The surface we are looking at is mostly helical: a strip of hydrophobic side chains, bordered by acidic residues, with a short loop at one end. It belongs to the Hvp 28 VSH-1 tail protein from Brachyspira, and a 94-residue minibinder covers it with its second and third helices.

Here is the target: MKDMFDKKYSKLEKDGKTLTPKTDKELFEENIITKEEYNERINQKRETLYENKTDKQVIELSRNFFNKNKDNLLEEEKFVLDSINKEVEEIKTQYPKQN

And here is the starting binder: SERERRRRLIRETERLLEEFERLVERLDRQQQDMNEEQEERRRIRHIFIFFLRLLIGYLRNGGNLEDGIRLFRAFRRAVRREIRRVRREIRENQ

All the structures and effects we will discuss come from computation, and none from experiment. Each mutant carries swaps in the binder and is compared with the reference, the best design so far, initially our starting binder.

For Phe75Trp + Arg81Tyr, the predicted outcome is a loss of affinity. Tryptophan keeps the packing on target Val58 and Ser62 and adds a hydrogen bond. Tyrosine finds new packing but gives up the salt bridge to target Asp55, though we cannot separate the two effects.

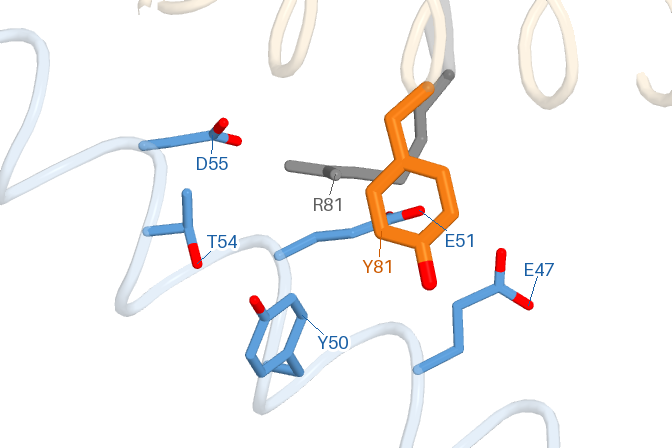
Arg81Tyr is shown near target Glu47, Tyr50, Glu51 and Asp55, with the old side chain gray, the new one orange and target residues blue. These views use one predicted model apiece and draw its polar contacts as dashes; a bond that most other predictions lack is treated as absent in the text.

Introduced into the binder, Phe50Val + Asp67Val lowers the predicted affinity. Position 67 still touches target Phe65, but the small valine at 50 no longer reaches target Glu77 or Leu81, so thinner packing is a plausible cause.

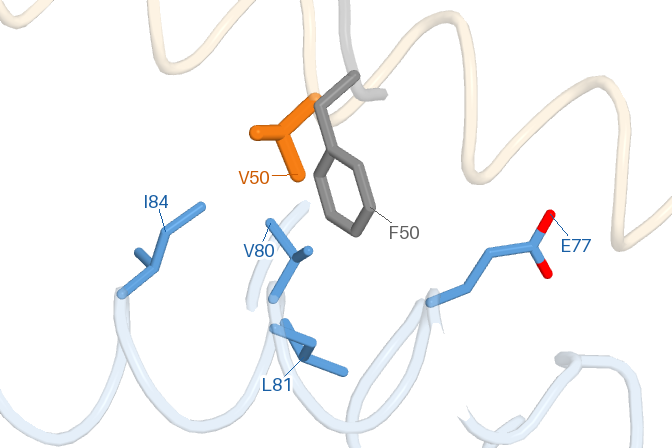
Phe50Val faces target Glu77, Val80, Leu81 and Ile84.

Adding Glu40Tyr + Phe75Glu should make binding much tighter, by prediction. Position 40, previously without a steady partner, now rests against target Ile91 and Tyr95, while position 75 trades packing for a hydrogen bond to target Ser62. Binder Arg43 also picks up target Glu90, Ile91 and Gln94. Either swap could be responsible, and both enter the new reference.

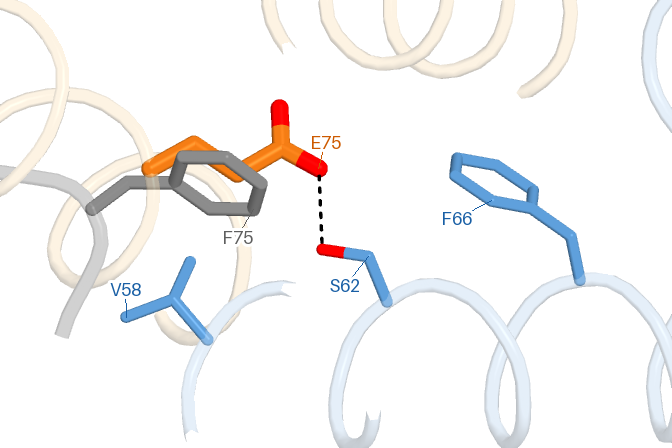
Phe75Glu sits beside target Val58, Ser62 and Phe66.

The Arg43Glu + Gly57Tyr mutant is expected to bind far worse. The arginine bridged to target Glu87 and Glu90, whereas glutamate puts like charges together. That repulsion and the lost bridges probably outweigh the tyrosine's new contacts along the target loop, Asn72 to Leu74.

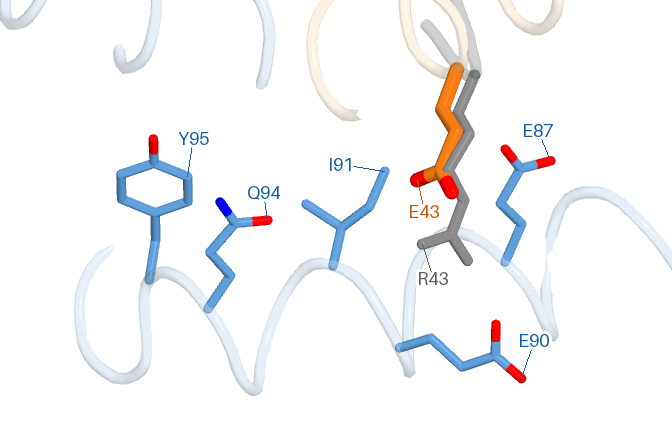
Arg43Glu appears with target Glu87, Glu90, Ile91 and Gln94.

The computed call for Phe51Gln + Leu55Trp is essentially no change. Glutamine keeps only target Ile59 from the ring's broad footprint, but tryptophan now covers target Phe65 and Phe66. One may offset the other, and the reference stays.

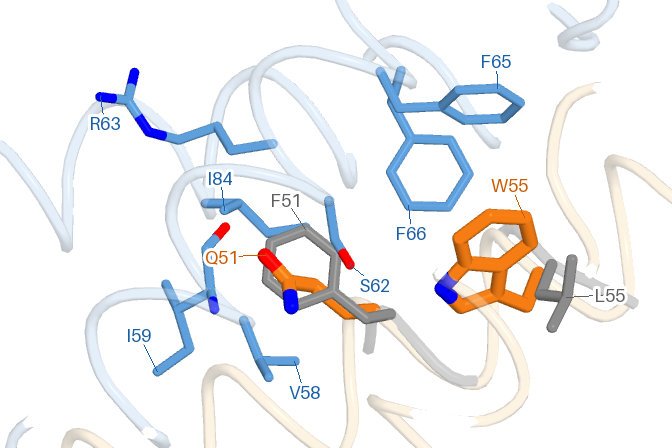
Phe51Gln + Leu55Trp lies along target Ile59, Ser62, Phe65 and Phe66.

For Tyr58Gln + Asp67Leu, the prediction is a large loss of affinity. Both positions still meet target Phe65, but glutamine lets go of target Asn69 and Asn72, and binder Asn61 loses its hydrogen bond to target Glu77. The tyrosine may help seat this end of the helix.

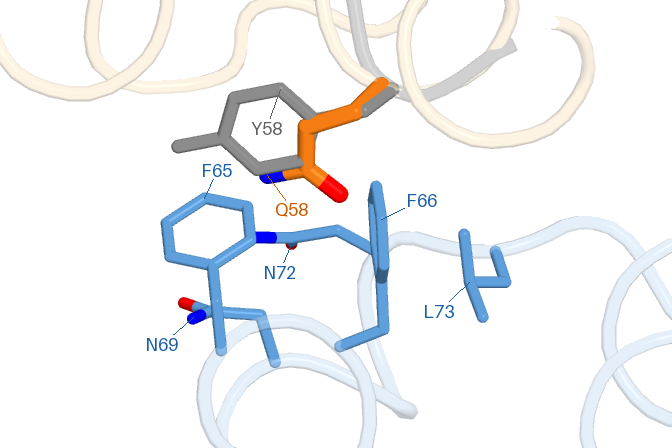
Tyr58Gln is drawn with target Phe65, Asn69 and Asn72.

With Phe51Tyr + Gly57Thr, modelled affinity is roughly conserved. Threonine reaches target Leu73 and Leu74 and hydrogen-bonds to Glu77. Against that, position 51 loses target Ile84 and binder Tyr40 loses its packing, perhaps cancelling the benefit.

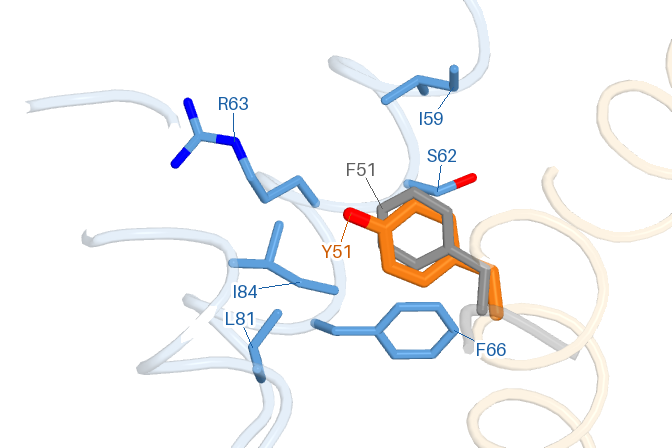
Phe51Tyr sits among target Ile59, Ser62, Arg63 and Phe66.

Adding Phe51Tyr + Asn61Gln is expected to weaken binding. This time tyrosine keeps the old packing and hydrogen-bonds to the backbone of target Ile59. The longer amide at 61, however, loses the hydrogen bonds to target Asn72 and Glu77, which looks like the cost.

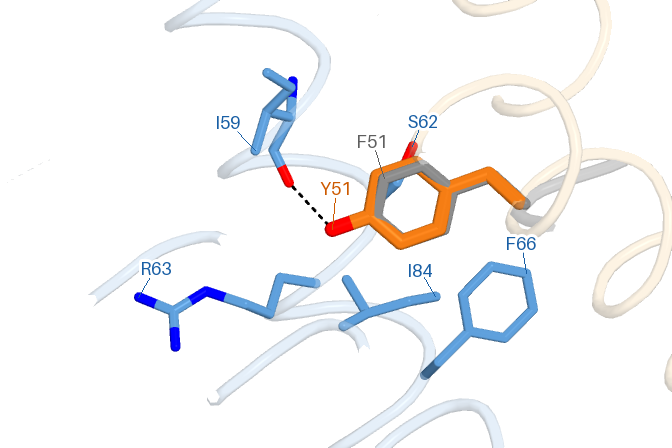
Phe51Tyr is seen with target Ile59, Phe66 and Ile84.

The Arg43Tyr + Glu75Pro mutant binds far worse in the prediction. The salt bridges to target Glu87 and Glu90 disappear, as does the hydrogen bond to target Ser62. Proline may also strain the binder's third helix.

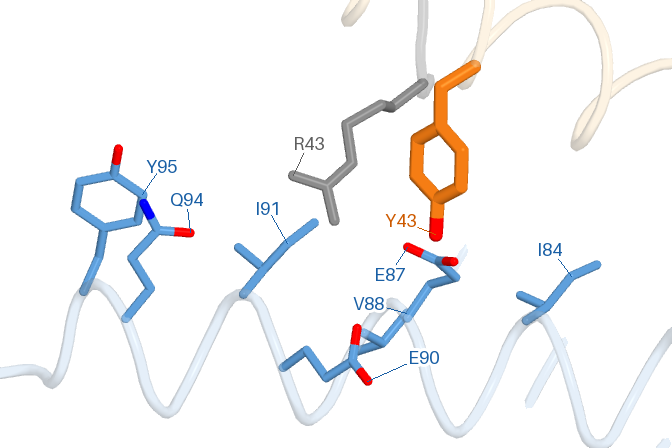
Arg43Tyr faces target Glu87, Glu90 and Ile91.

For Tyr40Arg + Tyr58Phe, the computed call is about even. Arginine loses target Ile91 but keeps Tyr95 and adds a hydrogen bond to target Asn52. Phenylalanine retains the tyrosine's partners, suggesting that the hydroxyl at 58 is dispensable in this setting.

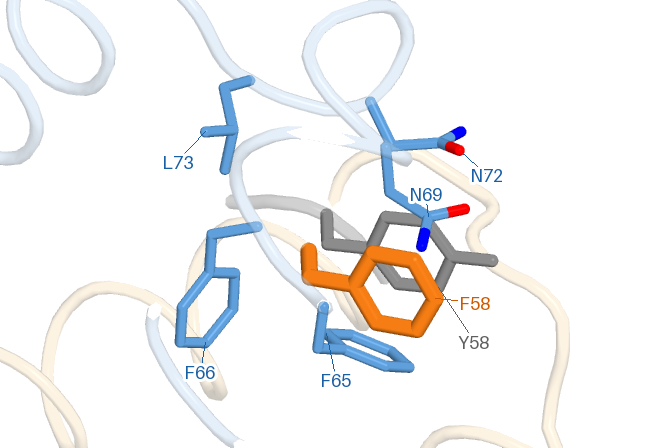
Tyr58Phe lies beside target Phe65, Asn69 and Asn72.

Take Leu55Tyr + Asp67Asn, where the predicted outcome is lower affinity. Tyrosine only grazes target Phe66, as leucine did, and asparagine gains a hydrogen bond to target Asn69. Binder Leu71 and Ala78 lose some packing, but the swapped residues' own contacts do not explain the drop.

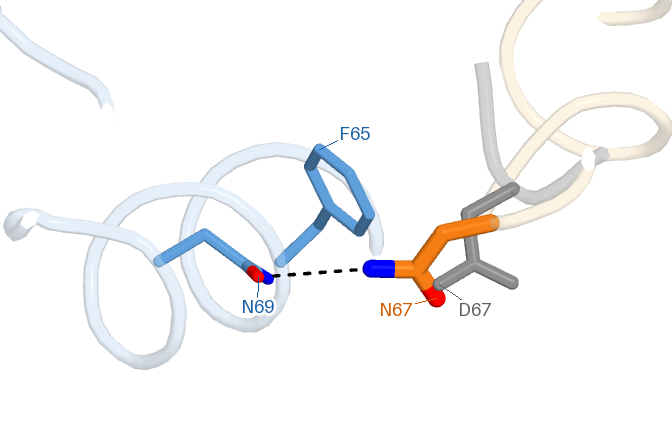
Asp67Asn appears with target Phe65 and Asn69.

Introducing Tyr40Arg + Phe51Tyr compromises the modelled affinity. Position 51 keeps its packing, but neither position 40 nor binder Arg43 now covers target Ile91, and binder Ile47 leaves target Ile59. Each swap has appeared in a neutral pair, so context seems to matter.

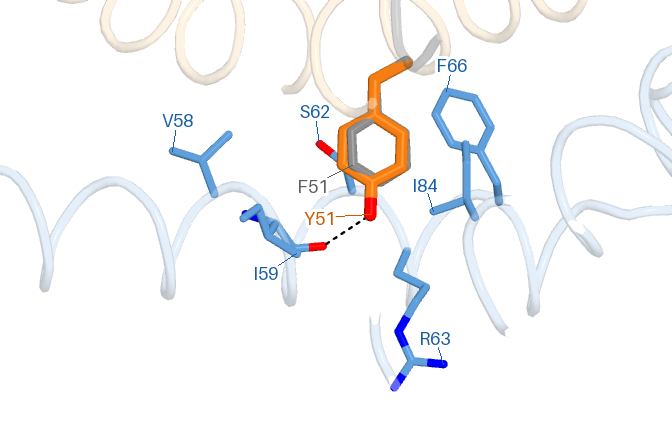
Phe51Tyr is drawn against target Val58, Ile59, Ser62 and Phe66.

Adding Glu36Leu + Leu54Phe is predicted to loosen binding. Position 36 gains a backbone hydrogen bond to target Tyr95, and phenylalanine extends its packing to target Leu73 and Ile84. Yet binder Asn61 loses its bond to target Glu77, possibly because the ring crowds that glutamate.

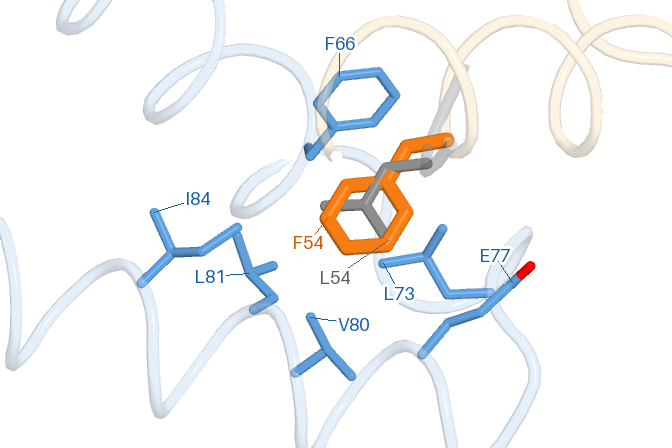
Leu54Phe sits among target Phe66, Leu73, Glu77 and Leu81.

The Phe51Leu + Arg85Gln mutant is expected to bind better. Leucine keeps the ring's partners except target Arg63, while binder Leu54 gains target Ile84 and binder Tyr58 gains target Phe66. Glutamine gives up a salt bridge to target Glu51. Perhaps the smaller leucine lets its neighbors settle in, but neither swap is tested alone. Both carry forward into the reference.

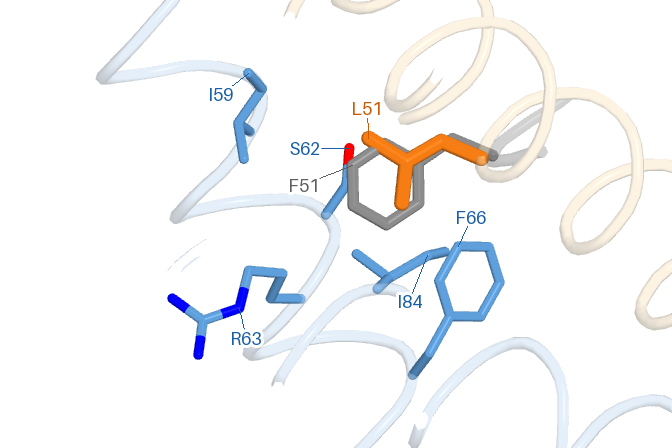
Phe51Leu faces target Ile59, Ser62, Phe66 and Ile84.

The computed call for Glu36Pro + Asn61Arg is a loss. Arginine keeps the hydrogen bond to the backbone of target Asn72 and forms a salt bridge with target Glu77. However, binder Leu54 and Tyr58 shed some packing, and proline may disturb the second helix despite its backbone bond to target Tyr95.

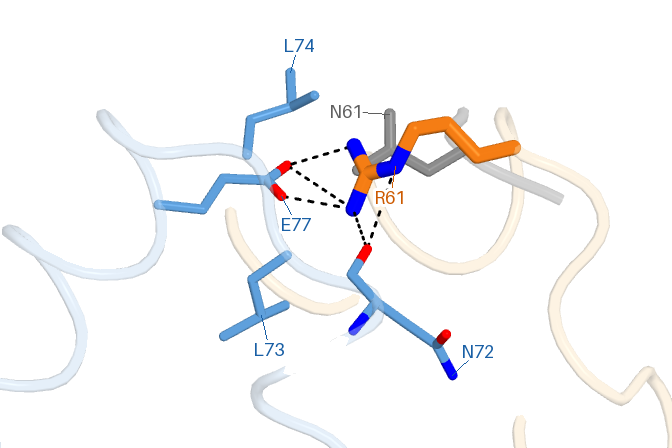
Asn61Arg lies near target Asn72, Leu74 and Glu77.

For Glu75Met + Arg81Asp, predicted affinity is about unchanged. Methionine exchanges the hydrogen bond to target Ser62 for packing against target Phe66, and aspartate abandons the salt bridge to target Asp55. Neither polar contact appears essential.

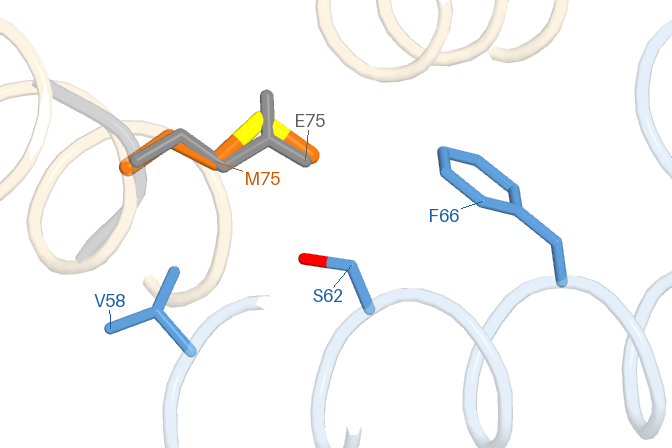
Glu75Met is shown with target Val58, Ser62 and Phe66.

Introduced together, Gly57Ser + Tyr58Phe sharply reduces the modelled affinity. Serine hydrogen-bonds to target Glu77, but the ring loses target Asn69 and Asn72, and packing thins at binder positions 50, 51 and 54. Since Tyr58Phe was tolerated earlier, the serine or the changed surroundings may be responsible.

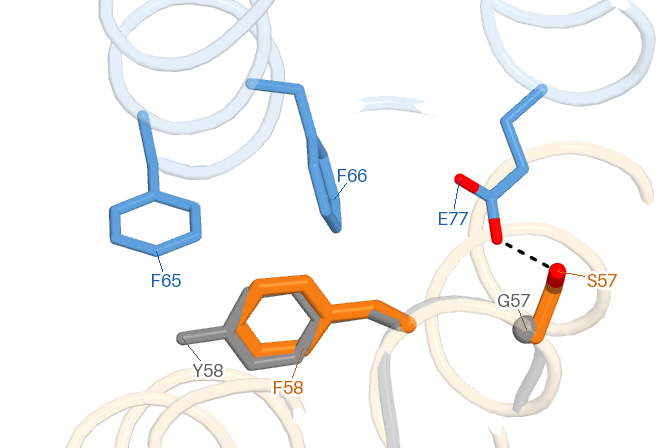
Gly57Ser + Tyr58Phe appears with target Phe65, Phe66 and Glu77, the old binder overlaid on the new pose.

Adding Phe48Asp + Tyr58Trp is expected to make binding much weaker. Aspartate loses the packing on target Asp55 and Val58 and brings negative charge to a partly acidic patch. Tryptophan trades target Asn69 and Asn72 for Leu73, and binder Asn61 also releases target Asn72. Both swaps may hurt.

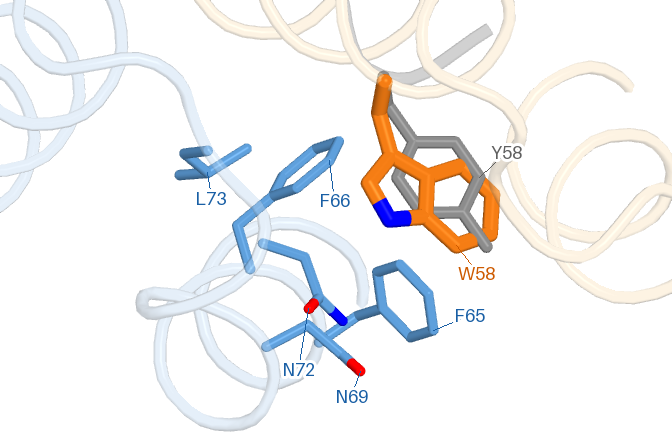
Tyr58Trp sits beside target Phe65, Phe66, Asn72 and Leu73.

The Ile44Tyr + Arg81Asn mutant is predicted to bind about equally well. Tyrosine keeps target Ile59 and adds Lys56, while the salt bridge from position 81 to target Asp55 again goes without an evident net cost.

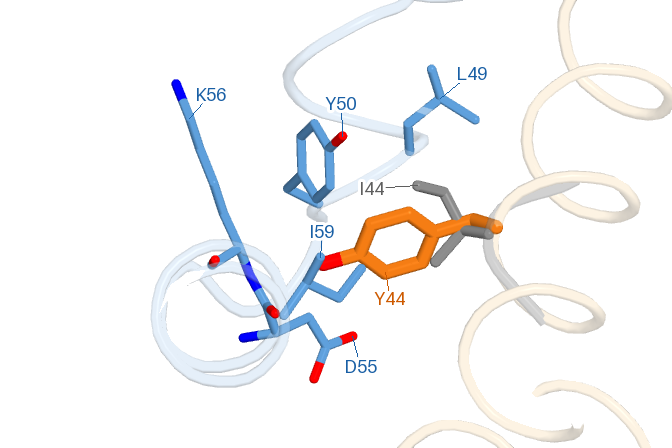
Ile44Tyr is drawn near target Lys56 and Ile59, the old binder overlaid on the new pose.

So our best design is Glu40Tyr + Phe51Leu + Phe75Glu + Arg85Gln, predicted to bind far better than the start.

Here is its sequence: SERERRRRLIRETERLLEEFERLVERLDRQQQDMNEEQEYRRRIRHIFIFLLRLLIGYLRNGGNLEDGIRLFRAERRAVRREIRQVRREIRENQ

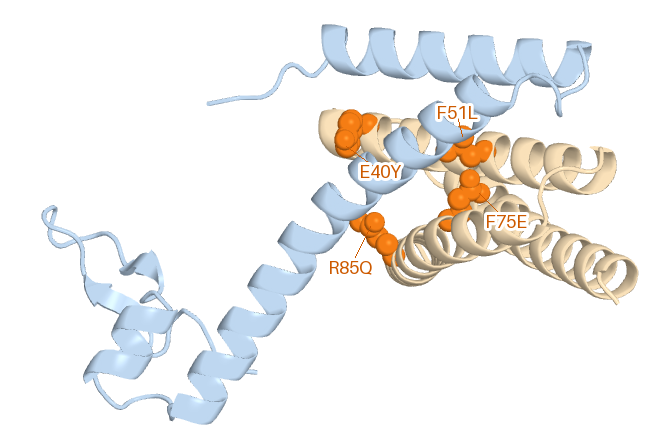
The whole complex shows the target in pale blue and the binder in pale orange, with side chains that differ from the start as orange spheres.

What, then, does this target want? The predictions favor a hydrophobic ridge on the binder's second helix, made of Ile44, Ile47, Phe48, Phe50, Leu51 and Leu54, over the target strip around Ile59, Phe66 and Ile84. At one end, they favor binder Arg43 facing target Glu87 and Glu90, with binder Tyr40 covering target Ile91 and Tyr95. At the other, they favor a tyrosine-sized ring at binder position 58 and a short amide at 61, reaching target Asn69, Asn72 and Glu77 between them. The binder's third helix looks more forgiving, accepting glutamate or methionine at 75 and doing without the salt bridges from 81 and 85.

Because the swaps come in pairs, the cautions are inferences. The predictions discourage removing the positive charge at binder position 43, putting an acid at 48, shrinking 50, enlarging 54, placing glutamine or tryptophan at 58, and introducing proline into the helices. Above all, they favor new contacts that leave the ridge and both its ends in place.